Target, nitrilotriacetate monooxygenase from Hyphomicrobiales (possibly a single domain): MPPATPPLSEALPFDAAEFRAAMRNVPGTVSIVTTGQAPFRHGLTLTAGCSLSAAPPSVLVCVNRSAGAHDTILSSGAFCWNILGVEHLDLALKFSGQDGSKGDVRFADGVWCDLTTGAPSLIGAVCSFDCRVVNAYSESSHTIFTGEVVAQTTRGRGEPLVYMDGSFAALTAL

Starting design, a 79-residue minibinder: MKRLPDNVSREEFKEFLKEELPDFSEEEIEELVRKLWPMFQAVKKGGDEIKVVLEYDGKRVSFSPEKDGNEQEVTIEVK

This is the structural model for those sequences.
């Protein structure tokens, strides 16, 4: 006998305001995802990234489909995931759109180079992961890009920049 | 592991890479200089250790400069 499940279109969506309020309690690692090559580079500050697998080494990032970087990641097949340190607060604000800049002009701040894919890598990031896109899965407002790591940088000190409850913060060890 | 003065020129850095990577072509060395020279300069200015691992032409290159006074200790590995 088929289950008597009502159609999803008749159900009210969960309260977005309650969801957003709860999410303020979830700390995020501040990063910049970057793609493209000069003079057509794009980058976007985000907290929606994480490791996916160690075999093969891979990560994922969730990118708003309306972001300038989105289509360039898709067409280039590459992105770099740059983990920011506490000293990169101004860069994080710029790449979130604070000054209204978009595209390649954002890269006037920071020091950037490419590694293997051509995507910009932030010199001095806590770490950077240079990735070839393996899959792109679009859902709602965002695309999940999975990437296989083909180059990386690490620095000798951590000190990552964190975002929680509307504020940027540093970590203190227990 | 080799030691380089912190104030080497870009040309001296290129010659260092040629010496350490004898199986790489002139064109390959130029590309590596373009990628790695900014990392060497960043360690000079900021003092942070930086390790770079990249795949290049089917090879894995690891480059790890670390500041030590007026010099940098540089480890380069190819696999």
């Amino acid at each position: 006998m088929p289950p008597a499940t009502p159609p999803l279109s008749e159900a009210l969506p969960f309260d977005a305001a309650e969801f957003r309020a709860a999410m303020r309690n979830v700390p995020g690692t501040v990063s910049i995802v970057t793609t493209g090559q000069a003079p057509f580079r794009h980058g976007l500050t985000l907290t929606a990234g994480c490791s996916l697998s160690a075999a093969p080494p891979s990560v994922l990032v969730c990118v708003n489909r309306s972001a300038g970087a989105h289509d360039t990641i898709l067409s280039s097949g590459a992105f770099c995931w740059n983990i920011l340190g506490v000293e990169h607060l101004d860069l994080a604000l710029k790449f979130s759109g604070q000054d209204g800049s978009k595209g390649d002009v954002r890269f006037a701040d920071g020091v950037w180079c490419d590694l293997t894919t051509g995507a910009p890598s932030l010199i001095g990031a806590v770490c950077s992961f240079d990735c070839r896109v393996v899959n792109a899965y679009s859902e709602s407002s965002h695309t999940i890009f999975t990437g296989e790591v083909v180059a990386q940088t690490t620095r000798g000190r951590g000190e990552p920049l964190v975002y929680m409850d509307g504020s940027f913060a540093a970590l203190t060890a227990l | 592991m080799k030691r380089l003065p912190d104030n080497v020129s870009r040309e001296e850095f290129k010659e260092f890479l040629k010496e350490e990577l004898p199986d790489f072509s002139e064109e390959e060395i130029e590309e590596l200089v373009r990628k790695l020279w900014p990392m060497f300069q960043a360690v000079k200015k900021g003092g942070d250790e930086i390790k770079v691992v990249l795949e290049y032409d089917g090879k894995r290159v690891s480059f790890s400069p670390e500041k030590d006074g007026n010099e940098q200790e540089v480890t380069i590995e190819v696999k």

The site comprised target strand residues Arg132 and Val150 through Arg155, with loop residues Val111, Cys113 through Thr116, Ile123, Gly124, Gly156 and Arg157. The binder's second strand and the loop before it ran along the target's Val150 to Gly156, held by backbone hydrogen bonds. On the binder's second helix, Arg34 and Lys35 formed salt bridges with target Asp114, while Pro38 and Met39 rested against target Ile123.

All structures and binding effects here were predicted by a model, and none was measured. Each mutant was built on and compared with the best design so far, called the reference.

## Mutant 1: positions 35 and 54

Arginine in place of Lys35, with phenylalanine in place of Leu54, came out behind in the prediction. Arg35 kept the lysine's packing and backbone-directed hydrogen bond at target Leu115, but lost the salt bridge to target Asp114 despite having the same charge. Phe54 met target Ala151 as leucine had. The lost bridge was a plausible cause, though neither edit was tested alone.

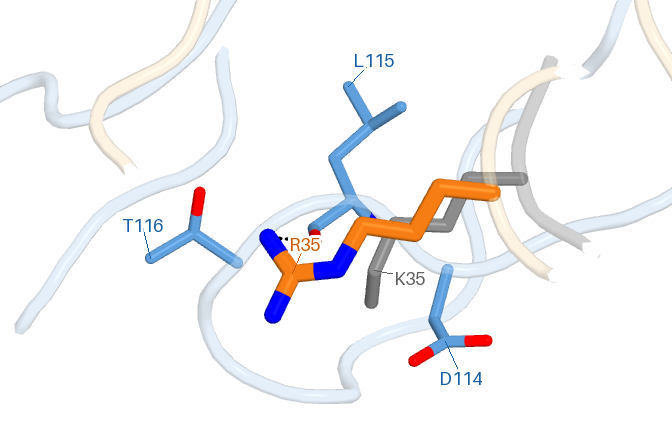
Arginine in place of Lys35 near target Asp114, Leu115 and Thr116, with the old side chain gray, the new one orange and target residues blue. Only one of the repeated predictions is pictured each time, with dashes for its possible hydrogen bonds; some don't hold up in repeat predictions, and the text doesn't count them.

## Mutant 2: position 54

Isoleucine in place of Leu54 scored level with the reference. Both isomers lay against target Ala151, and added packing between binder Glu55 and target Val150 brought no clear benefit. Leucine stayed.

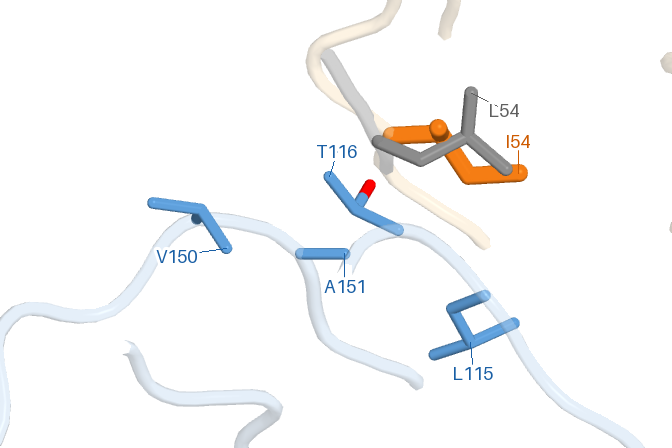
Isoleucine in place of Leu54, with target Leu115, Thr116, Val150 and Ala151.

## Mutant 3: position 39

Isoleucine in place of Met39 was predicted to improve binding. This helix position packed on target Ile123 before and after, so the contacts did not explain the gain. A compact, branched side chain may have fitted that hydrophobic surface with less flexibility to lose. The mutant became the reference.

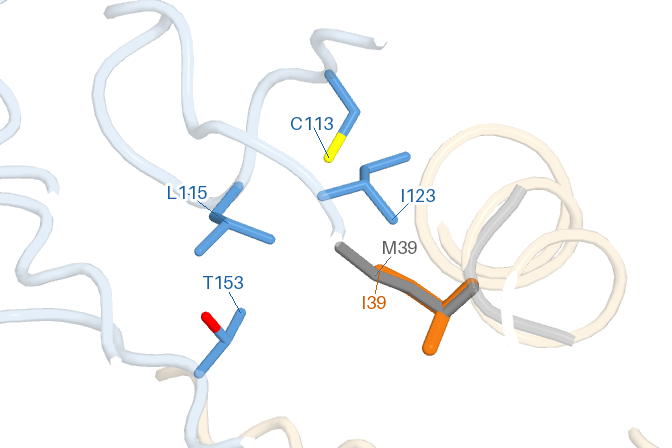
Isoleucine in place of Met39, with target Cys113, Leu115, Ile123 and Thr153.

## Mutant 4: position 48

Glutamate in place of Asp48, in the binder's loop, made no appreciable difference to the prediction. The longer acid kept the salt bridge to target Arg157 and shifted its packing from that residue to target Arg155, apparently an even trade. Aspartate was retained.

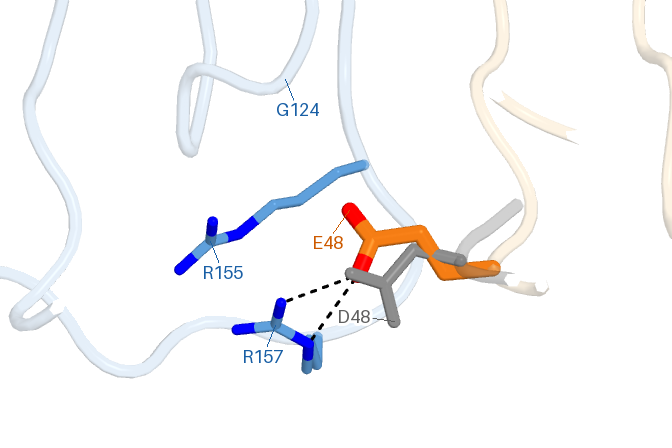
Glutamate in place of Asp48, with target Gly124, Arg155 and Arg157.

## Mutant 5: positions 42 and 49

Glutamate in place of Ala42 and proline in place of Glu49 were together computed to be favorable. On the helix, alanine had only grazed target Ile123, whereas glutamate reached far enough to pack on both Ile123 and Gly124. In the loop, proline preserved the backbone hydrogen bond to target Gly156 and added packing there. Binder Asp48 also settled against target Arg155 and Gly156, its salt bridge now going to Arg155.

Proline restricts the backbone and may have steadied the loop, but the credit could not be divided between the edits. Both were carried forward.

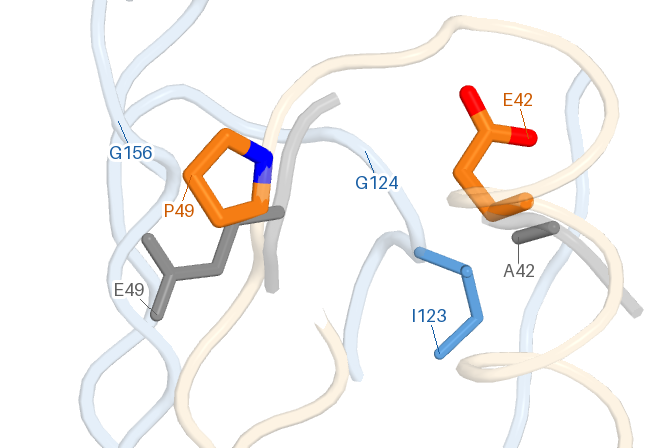
Proline in place of Glu49 and glutamate in place of Ala42, with target Ile123, Gly124 and Gly156.

## Mutant 6: position 53

With methionine in place of Val53, predicted binding was essentially unchanged. This strand residue held target Gln152 through a backbone hydrogen bond, which either side chain allowed. Valine remained.

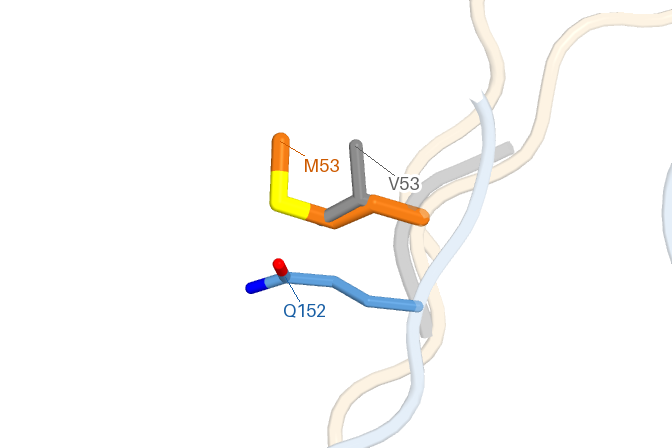
Methionine in place of Val53, beside target Gln152.

## Mutant 7: positions 39 and 48

Valine in place of Ile39, combined with leucine in place of Asp48, scored neither above nor below the reference. The smaller valine still packed on target Ile123. Leucine stayed against target Arg155 but gave up the salt bridge and the packing on target Gly156 and Arg157. The charge at position 48 therefore seemed dispensable, unless the valine masked its loss. Neither edit was kept.

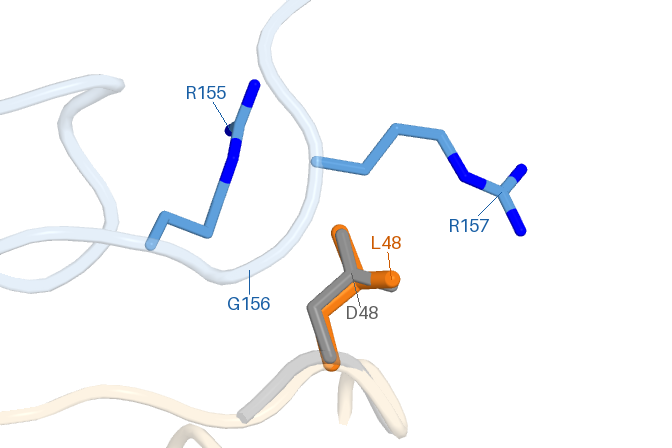
Leucine in place of Asp48, with target Arg155, Gly156 and Arg157.

## Mutant 8: positions 51 and 55

Glutamate in place of Lys51, along with asparagine in place of Glu55, was expected to hurt binding. Position 51 kept its backbone hydrogen bond to target Thr154. Asn55 kept the one to target Thr116 and restored another, to target Val150, that the reference lacked. These contacts offered no reason for the decline. Both edits altered charge along the strand, but this mutant could not separate their effects.

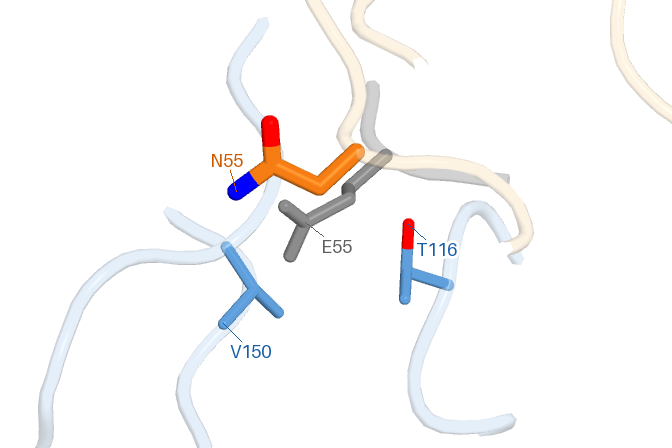
Asparagine in place of Glu55, with target Thr116 and Val150.

## Mutant 9: position 50

Asparagine in place of Ile50 came out far behind in the prediction. In the reference, this strand isoleucine packed against target Arg155, whose long side chain offers a nonpolar stretch below its charged tip. Asparagine merely brushed target Gly124 and Thr153 through Arg155, and binder Asp48 lost its packing on target Gly156. A small polar group was probably a poor substitute for hydrophobic bulk here.

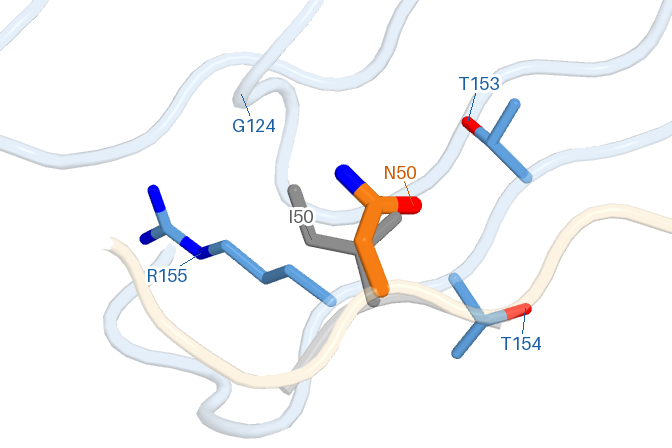
Asparagine in place of Ile50, with target Gly124, Thr153, Thr154 and Arg155.

## Mutant 10: positions 48 and 53

Glutamate in place of Asp48 and isoleucine in place of Val53 were computed to be neutral as a pair. Glu48 left target Arg155 and Gly156 to concentrate on Arg157, with packing, a salt bridge and a hydrogen bond to its backbone. Ile53 maintained the backbone pairing with target Gln152. Either arginine appeared to serve as a partner for the loop, and the reference stood.

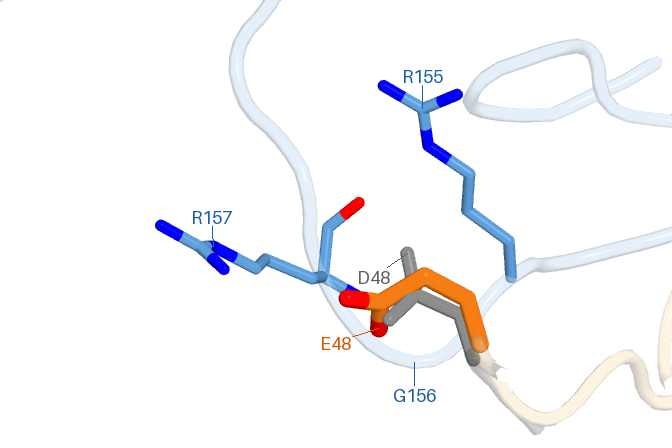
Glutamate in place of Asp48, with target Arg155, Gly156 and Arg157.

## Mutant 11: position 50

Proline in place of Ile50 was predicted to impair binding severely. The ring made only glancing contact with target Thr153 through Arg155. Binder Glu42 came away from target Gly124, and binder Asp48 and Pro49 both stopped packing on target Gly156, although binder Ile39 gained target Cys113. Proline is nonpolar, but it is short and fits strands poorly, so it likely could neither fill the isoleucine's space nor support the adjoining loop.

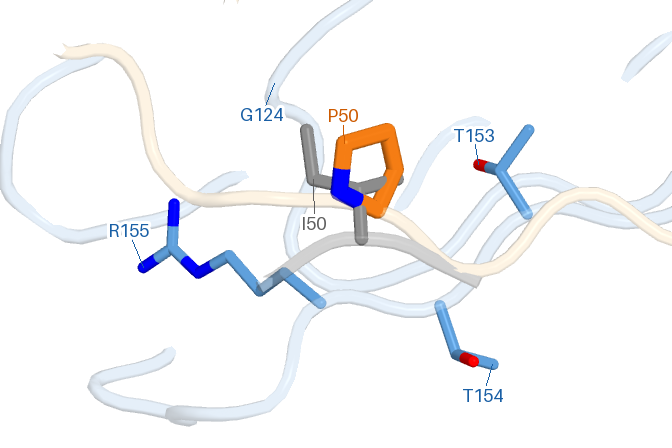
Proline in place of Ile50, with target Gly124, Thr153, Thr154 and Arg155.

## Mutant 12: position 50

Arginine in place of Ile50 scored far below the reference. For all its length, it only skimmed target Ile123, Gly124, Thr154 and Arg155. Binder Asp48 lost its packing and salt bridge with Arg155, and binder Glu42 lost Gly124, while binder Leu54 regained packing on target Ala151. Repulsion from Arg155 may have contributed, but what all three replacements shared was the loss of isoleucine's close fit against that residue.

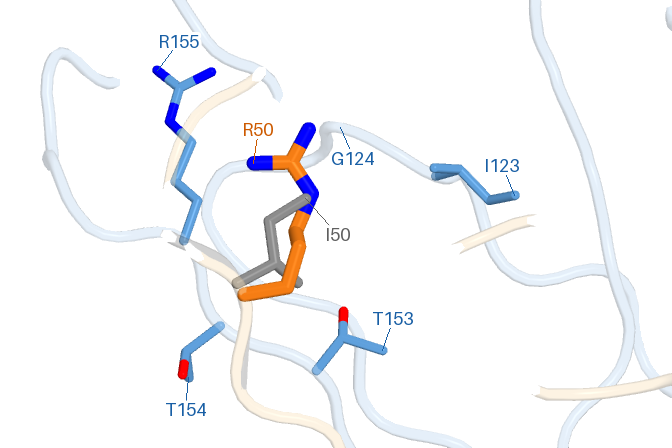
Arginine in place of Ile50, with target Ile123, Gly124, Thr153, Thr154 and Arg155.

## Mutant 13: position 39

Tryptophan in place of Ile39 was computed to be unfavorable. The larger side chain hardly reached target Ile123, and the surrounding interface shifted. Binder Lys35, Glu42 and Leu54 gained packing on target Asp114, Val111 and Ala151, respectively, while binder Glu42, Pro49 and Val52 lost it on target Gly124, Gly156 and Thr153. The rigid indole was probably too bulky for a spot that accommodated methionine, isoleucine and valine.

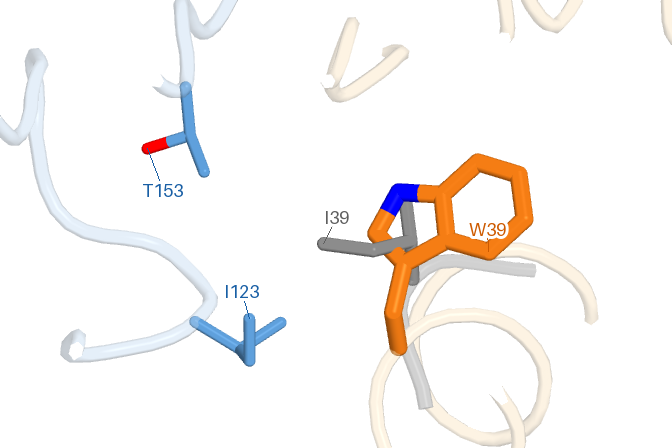
Tryptophan in place of Ile39, with target Ile123 and Thr153.

## Mutant 14: position 54

Methionine in place of Leu54 came out ahead in the prediction. In the reference, leucine sat only loosely near target Leu115, Thr116, Val150 and Ala151, whereas methionine packed on both Leu115 and Ala151. Next door, binder Glu55 gained a salt bridge to target Arg132 and packing on target Val150. An unbranched, flexible chain could plausibly span these two hydrophobic residues, where isoleucine and phenylalanine had earlier packed on Ala151 alone. This mutant became the reference.

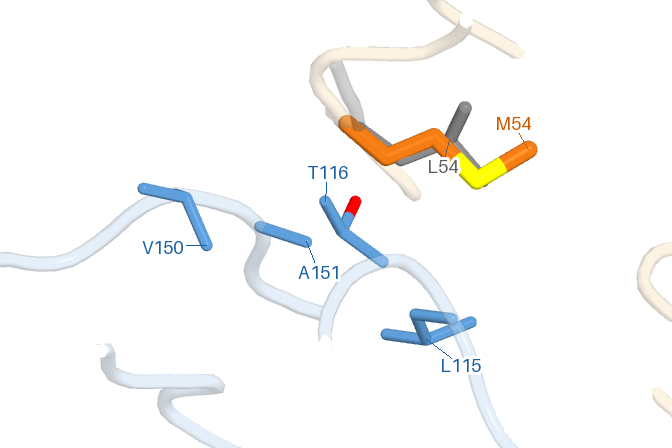
Methionine in place of Leu54, with target Leu115, Thr116, Val150 and Ala151.

## Mutant 15: position 51

Glutamate in place of Lys51 left the prediction about where it was. The backbone hydrogen bond to target Thr154 survived the charge reversal, and lysine was kept. This pointed to asparagine at position 55 as the likelier liability in mutant 8, although the two mutants were built on different references.

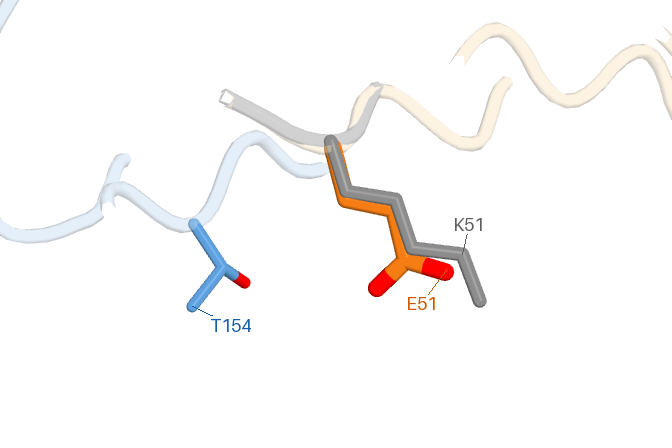
Glutamate in place of Lys51, beside target Thr154.

## The final design

Mutant 14 was the best design overall, carrying Ile39, Glu42, Pro49 and Met54. It scored far above the starting design, with a confidently predicted interface.

Final sequence: MKRLPDNVSREEFKEFLKEELPDFSEEEIEELVRKLWPIFQEVKKGGDPIKVVMEYDGKRVSFSPEKDGNEQEVTIEVK

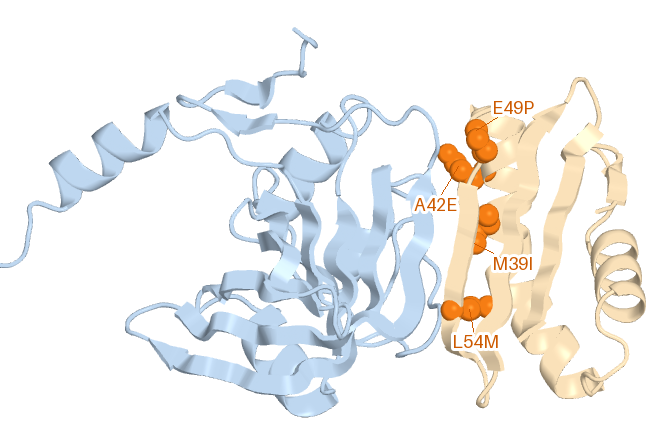
The whole final complex, with the target pale blue, the binder pale orange and side chains that differ from the start as orange spheres.

## What this target wanted

The predictions favored a binder strand paired along target Val150 to Gly156, with well-fitted hydrophobic side chains: isoleucine at binder position 50 against Arg155, valine at 52 against Thr153, and methionine at 54 across Leu115 and Ala151. On the helix, they favored a compact aliphatic residue at 39 against target Ile123. Glutamate at 42 and proline at 49 were favored as a pair.

Salt bridges flanked this packing, from binder Arg34 and Lys35 to target Asp114, and from binder Glu55 to target Arg132. Lys35 and Glu55 seemed worth keeping, though each was changed only alongside another edit. Binder positions 51 and 53, which bound through the backbone, tolerated substitution, as did loop position 48. The clearest things to avoid were a polar, charged or proline residue at 50 and a bulky aromatic at 39.